The target was the DUF4298 domain-containing protein from Faecalibaculum: MNDRKTDTRNLDGTQFAAFSREMEHRMEQLLCMKRLLEQTKTAMDDCREPARTLYDWYFKGSWLQDRDREEKHPLKQPAGVYSEDGLYDLFQDLEDLCRSVEEAVRDFRLQMNPETGDGEKSRGIVQDGQQSQKQ

The starting binder was a nanobody, numbered sequentially along its chain: QVQLVESGGALVQPGGSLRLSCAASGFTISTALLRWYRQAPGKEREWVAGMFSRLNDISYEDSVKGRFTISRDDARNTVYLQMNSLKPEDTAVYYCNVDGKRVYWGQGTQVTVSS

This is the structural model for those sequences.
Amino acid sequence: MNDRKTDTRNLDGTQFAAFSREMEHRMEQLLCMKRLLEQTKTAMDDCREPARTLYDWYFKGSWLQDRDREEKHPLKQPAGVYSEDGLYDLFQDLEDLCRSVEEAVRDFRLQMNPETGDGEKSRGIVQDGQQSQKQ
Amino acid sequence: QVQLVESGGALVQPGGSLRLSCAASGFTISTALLRWYRQAPGKEREWVAGMFSRLNDISYEDSVKGRFTISRDDARNTVYLQMNSLKPEDTAVYYCNVDGKRVYWGQGTQVTVSS
């Protein structure tokens, strides 16, 4: 299991059982990751329109006027959208996190198929894709 | 002691050009959310253009798209609004707005396009 991760030829019954348990646990880890990715994709799909609406209100809309109005006549309800730490931080945090997740997904896919970069280049098209096999 | 100082407003003929400047002191604009607003007499203040660099978003209100350009000079810590093909309906006081957690406004600069 240690330095001979896939070589089971010389494992006795106890060693084979221990190796098999470790492989089962690794499969369970991947199944958990798969479920989280499915949930994340669904959440991102669901949030595209709400995020666009909120962003446009904040960046291009009446957020500044609405914030002034709320200060003059405070609502008797949650108003975190008008806070100093609210939307300014949220959109930047989401951008940073999305970039980090994108990198993690790219790294995971490369680990599972080291030839992903070659595949794009071998198709003979150099568009917006990066087709470097090397770093 | 944050300060935004707008300049460049003038009287121009239709079809003319102006460049507005908004010089910032007391904070760095390169990472801030930058907006230009305008307010015509008797009207509500309206968003004209914005730059949110962290999100790679430079956007314009439909009526000015293709005629106005927002930009910034980080060395001068200044935001610009280049206004081309000016029309009488562009007549307004133009305000610089900066959001870097705290919201700051400039004093406004008057643009008048004579018809």

Every structure, and every verdict on whether binding rose, fell or held steady, was computed rather than measured.

## Candidate 1: Gly50→Ser/Asp57→Glu

Compared with the starting design, our first template, the binder carrying Gly50→Ser/Asp57→Glu showed a large loss of predicted affinity. In CDR2, Gly50 had just grazed target Phe59, while Asp57 had rested against that ring and hydrogen-bonded to target Tyr55. The candidate could not be placed reliably on the target. Crowding was possible, but neither change could be singled out.

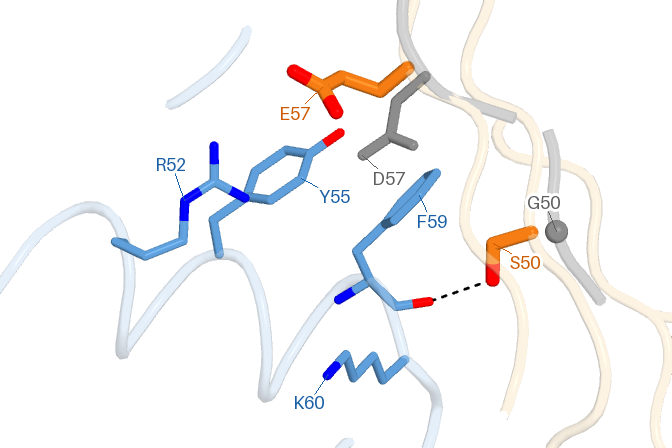
Gly50→Ser/Asp57→Glu, with old side chains in gray, new ones in orange, and target Arg52, Tyr55, Phe59 and Lys60 in blue. Here and below, any dashes link polar atoms that lie close in one sampled model; some don't hold up in repeat predictions, and the text doesn't count them.

## Candidate 2: Leu55→Tyr/Val103→Ile

For Leu55→Tyr/Val103→Ile, the computed binding outlook was positive, and this became the template. The new CDR2 tyrosine kept leucine's contacts with target Tyr55 and Glu95, and also reached target Phe91, hydrogen-bonding to its backbone. In CDR3, isoleucine still lay against target Trp63 and Leu64, but added Arg67 and Glu84, with its own backbone bonding to Glu84. Both larger residues covered more surface, though this candidate alone could not divide the credit.

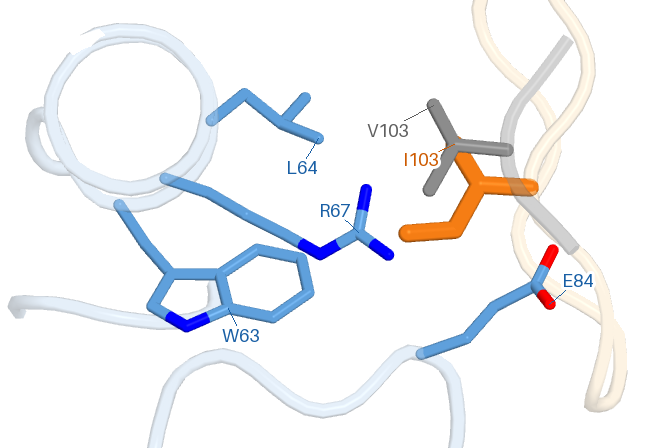
Val103→Ile beside target Trp63, Leu64, Arg67 and Glu84.

## Candidate 3: Asp57→Gln

The predicted effect of Asp57→Gln on binding was strongly negative. In the template, the aspartate had touched target Phe59, hydrogen-bonded to target Tyr55 and formed a salt bridge with target Lys60. Glutamine gave no trustworthy complex. It is longer and uncharged, so it probably suited neither the space nor the lysine.

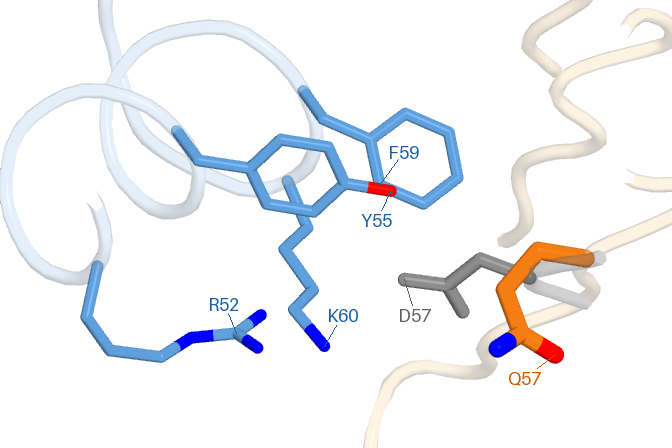
Asp57→Gln, laid onto the template's pose, near target Arg52, Tyr55, Phe59 and Lys60.

## Candidate 4: Phe52→Trp

Against the template, the binder carrying Phe52→Trp showed essentially no change in predicted affinity, so phenylalanine stayed. The larger CDR2 ring retained target Tyr55, Phe59 and Phe91, reached Tyr58 and hydrogen-bonded to Gln92. However, binder Thr31 and Arg54 lost their own hydrogen bonds to that glutamine, so gains and losses may have cancelled.

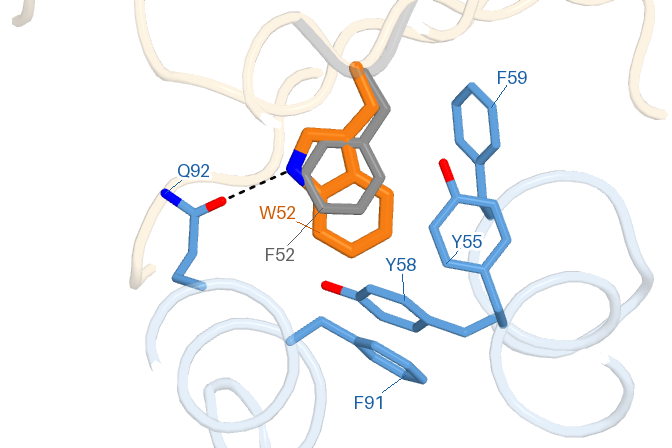
Phe52→Trp among target Tyr55, Tyr58, Phe59, Phe91 and Gln92.

## Candidate 5: Tyr55→Lys

With Tyr55→Lys in the binder, the modelled binding outlook was negative. Lysine made a salt bridge with target Glu95, but gave up the packing and hydrogen bond with target Phe91. Next door, binder Arg54 also lost contacts. A new charge pair apparently could not replace what the aromatic ring had supplied.

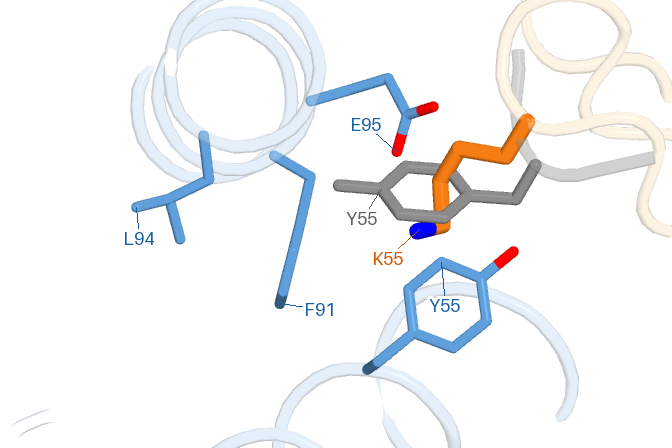
Binder Tyr55→Lys beside target Tyr55, Phe91, Leu94 and Glu95.

## Candidate 6: Ile103→Val

The reversal Ile103→Val had a negative effect on predicted binding. Valine still met target Trp63, Leu64 and Arg67, but both the packing and the hydrogen bond with target Glu84 disappeared. This isolated a contribution from isoleucine, whose extra carbon may have helped seat the loop against the glutamate.

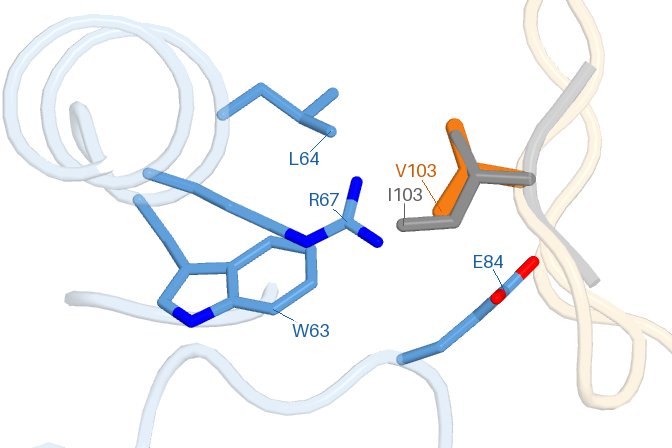
Ile103→Val beside target Trp63, Leu64, Arg67 and Glu84.

## Candidate 7: Gly100→Arg

Relative to the template, the binder carrying Gly100→Arg lost predicted affinity. At this CDR3 position, glycine and arginine alike only brushed target Tyr88, so the contacts did not explain the loss.

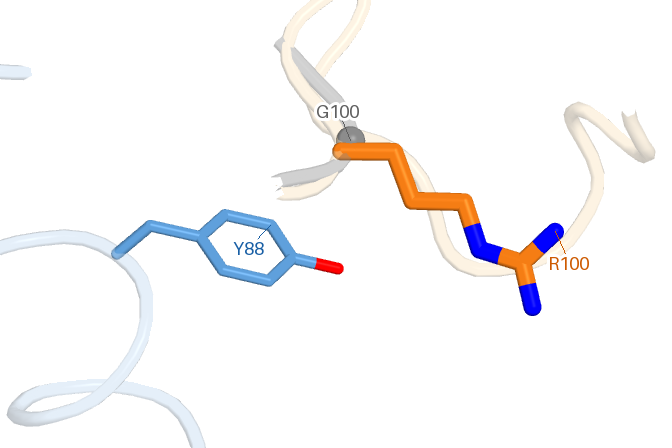
Gly100→Arg near target Tyr88.

## Candidate 8: Phe52→Trp/Arg54→Thr

The computed binding outlook for Phe52→Trp/Arg54→Thr was favorable, and both changes entered the template. Tryptophan again added target Tyr58 and Gln92. Threonine kept arginine's hydrogen bond to target Gln92 and its contact with Glu95. It gave up a salt bridge with target Asp96, but also removed a positive charge close to target Arg99.

Because tryptophan alone had been neutral on the same template, threonine evidently made the difference, at least alongside it. Relief of charge repulsion was one plausible reason. Another was that threonine held on to target Gln92 with tryptophan present, which arginine's hydrogen bond had not done.

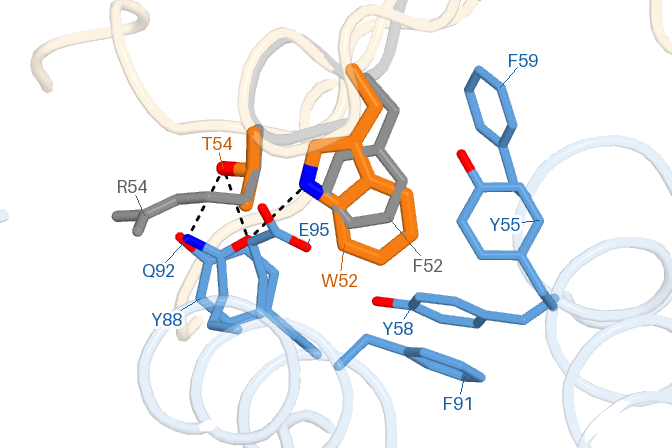
Phe52→Trp/Arg54→Thr facing target Tyr55, Tyr58, Phe59, Tyr88, Phe91, Gln92 and Glu95.

## Candidate 9: Arg35→Lys/Tyr55→Met

The effect of Arg35→Lys/Tyr55→Met on binding was predicted to be negative. In CDR1, arginine had hydrogen-bonded to the backbone of target Tyr58 and Phe59 and touched Leu64. Lysine kept the Tyr58 bond, but merely leaned on Phe59 and missed Leu64. Methionine preserved tyrosine's packing partners without its bond to the backbone of target Phe91. Either lost hydrogen bond could have mattered.

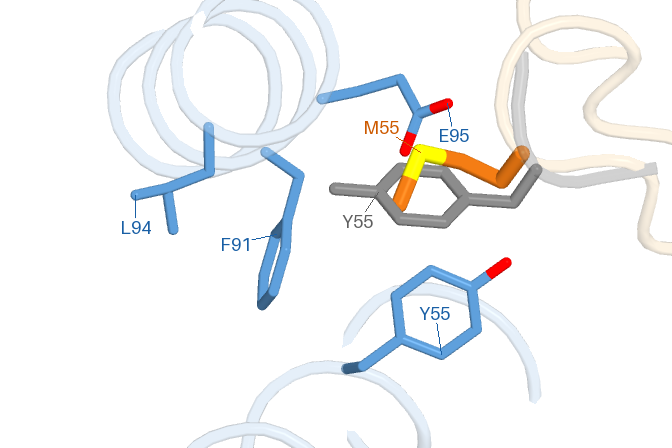
Binder Tyr55→Met beside target Tyr55, Phe91, Leu94 and Glu95.

## Candidate 10: Asp57→Thr/Asp99→Glu

Compared with the template, the binder carrying Asp57→Thr/Asp99→Glu showed lower predicted affinity. Threonine still hydrogen-bonded to target Tyr55, but lost the aromatic packing and the salt bridge with target Lys60. In CDR3, glutamate kept the hydrogen bond to target Tyr58 and added packing there. The contacts pointed toward position 57, although the changes were not tested separately.

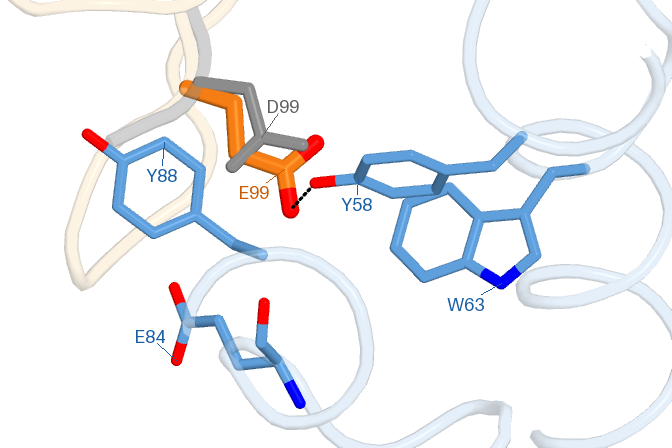
Asp99→Glu among target Tyr58, Trp63, Glu84 and Tyr88.

## Candidate 11: Leu33→Trp/Thr54→Tyr

For Leu33→Trp/Thr54→Tyr, the modelled binding outlook was sharply negative. The CDR1 leucine had nestled against target Tyr58 and Phe59, and the threonine against target Gln92 and Glu95. No dependable arrangement emerged with the bulky rings, perhaps because one or both lacked room.

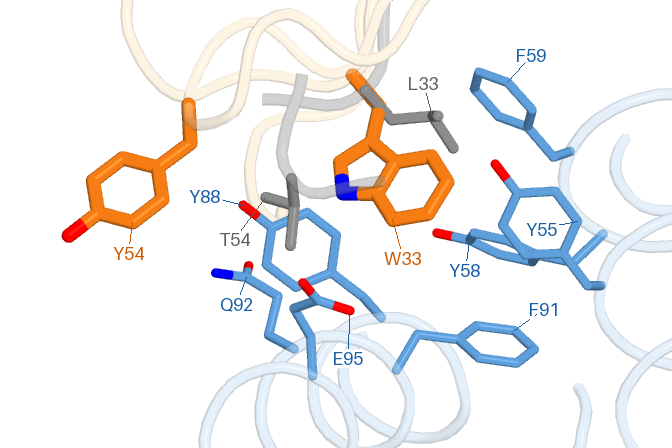
Leu33→Trp/Thr54→Tyr with target Tyr55, Tyr58, Phe59, Tyr88, Phe91, Gln92 and Glu95.

## Candidate 12: Gly100→Ser

The expected effect of Gly100→Ser on binding was neutral, and the template kept glycine. Serine likewise only skimmed target Tyr88, although binder Lys101 now settled against that ring. A small side chain seemed tolerable here, without clear benefit.

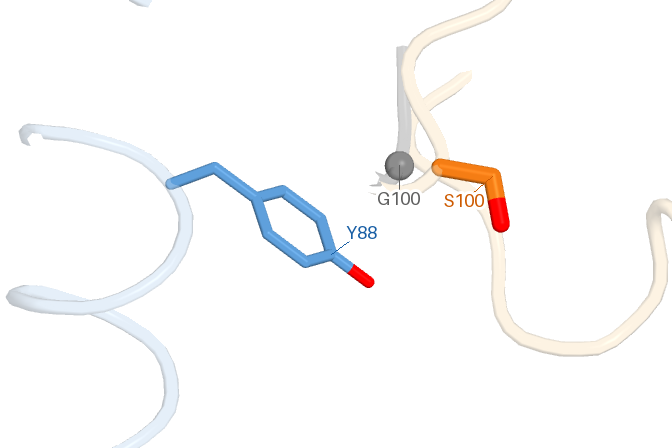
Gly100→Ser near target Tyr88.

## Candidate 13: Arg35→Met/Gly100→Tyr

Against the template, the binder carrying Arg35→Met/Gly100→Tyr showed a steep fall in predicted affinity, and its position on the target was uncertain. Methionine could not donate arginine's hydrogen bonds to the target backbone, while tyrosine added bulk where glycine had hardly met target Tyr88. Either might have been responsible.

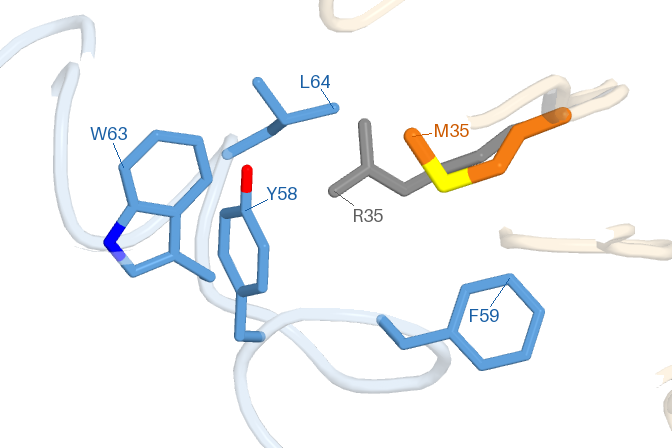
Arg35→Met, laid onto the template's pose, near target Tyr58, Phe59, Trp63 and Leu64.

## Candidate 14: Leu33→Phe/Arg35→Ser

With Leu33→Phe/Arg35→Ser, the computed binding outlook was far poorer. Both original residues had engaged target Tyr58 and Phe59, and their replacements yielded no convincing complex. Serine was probably too short to reach that backbone, though crowding by phenylalanine could not be excluded.

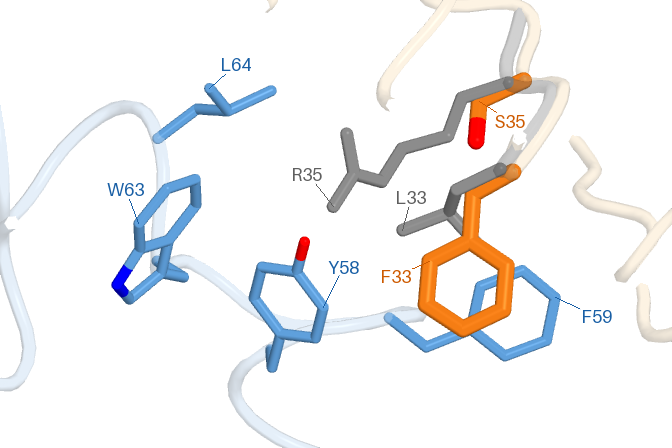
Leu33→Phe/Arg35→Ser, laid onto the template's pose, near target Tyr58, Phe59, Trp63 and Leu64.

## Candidate 15: Asp99→Gln

The predicted effect of Asp99→Gln on binding was positive, and the change was kept. Glutamine preserved the hydrogen bond to target Tyr58, packed against Tyr58 and Tyr88, and bonded to the backbone of target Glu84. Binder Leu33, Trp47 and Ser59 also gained contacts. Unlike aspartate or glutamate, glutamine has an amide that can donate a hydrogen bond, which may have suited this acidic neighborhood.

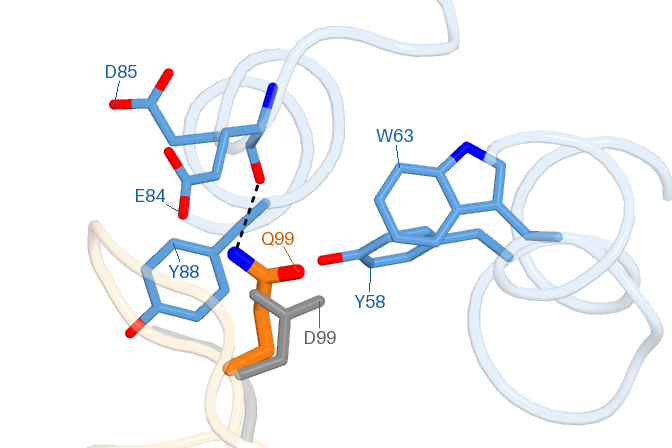
Asp99→Gln among target Tyr58, Trp63, Glu84, Asp85 and Tyr88.

## What the predictions favored

The best design combined Phe52→Trp/Arg54→Thr/Leu55→Tyr/Asp99→Gln/Val103→Ile: QVQLVESGGALVQPGGSLRLSCAASGFTISTALLRWYRQAPGKEREWVAGMWSTYNDISYEDSVKGRFTISRDDARNTVYLQMNSLKPEDTAVYYCNVQGKRIYWGQGTQVTVSS

Its predicted binding was far better than the starting design's, with moderate confidence in the modelled interface.

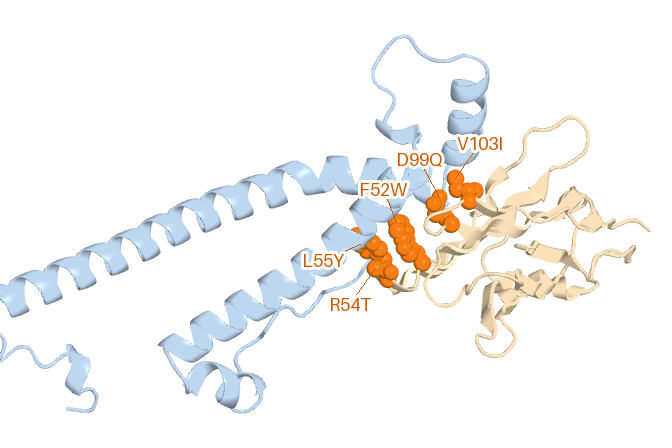
The final complex, with the target pale blue, the binder pale orange and the changed side chains as orange spheres.

So what did this target want? The predictions favored covering its aromatic surface of Tyr55, Tyr58, Phe59, Tyr88 and Phe91 with close packing and hydrogen bonds, especially to its backbone. On the binder, that meant leucine at 33, arginine at 35, an aromatic ring at 52, tyrosine at 55 and glutamine at 99. They also favored a short, acidic aspartate at 57 beside target Lys60, a small, neutral threonine at 54, and isoleucine at 103 spanning target Leu64 and Glu84.

They argued against replacing binder Arg35 or Asp57, shortening Ile103, placing positive charge at 54 or 55, and adding bulk at 33, 54 or 100. The warnings about positions 33 and 35, and about bulk at 54, rested only on paired changes.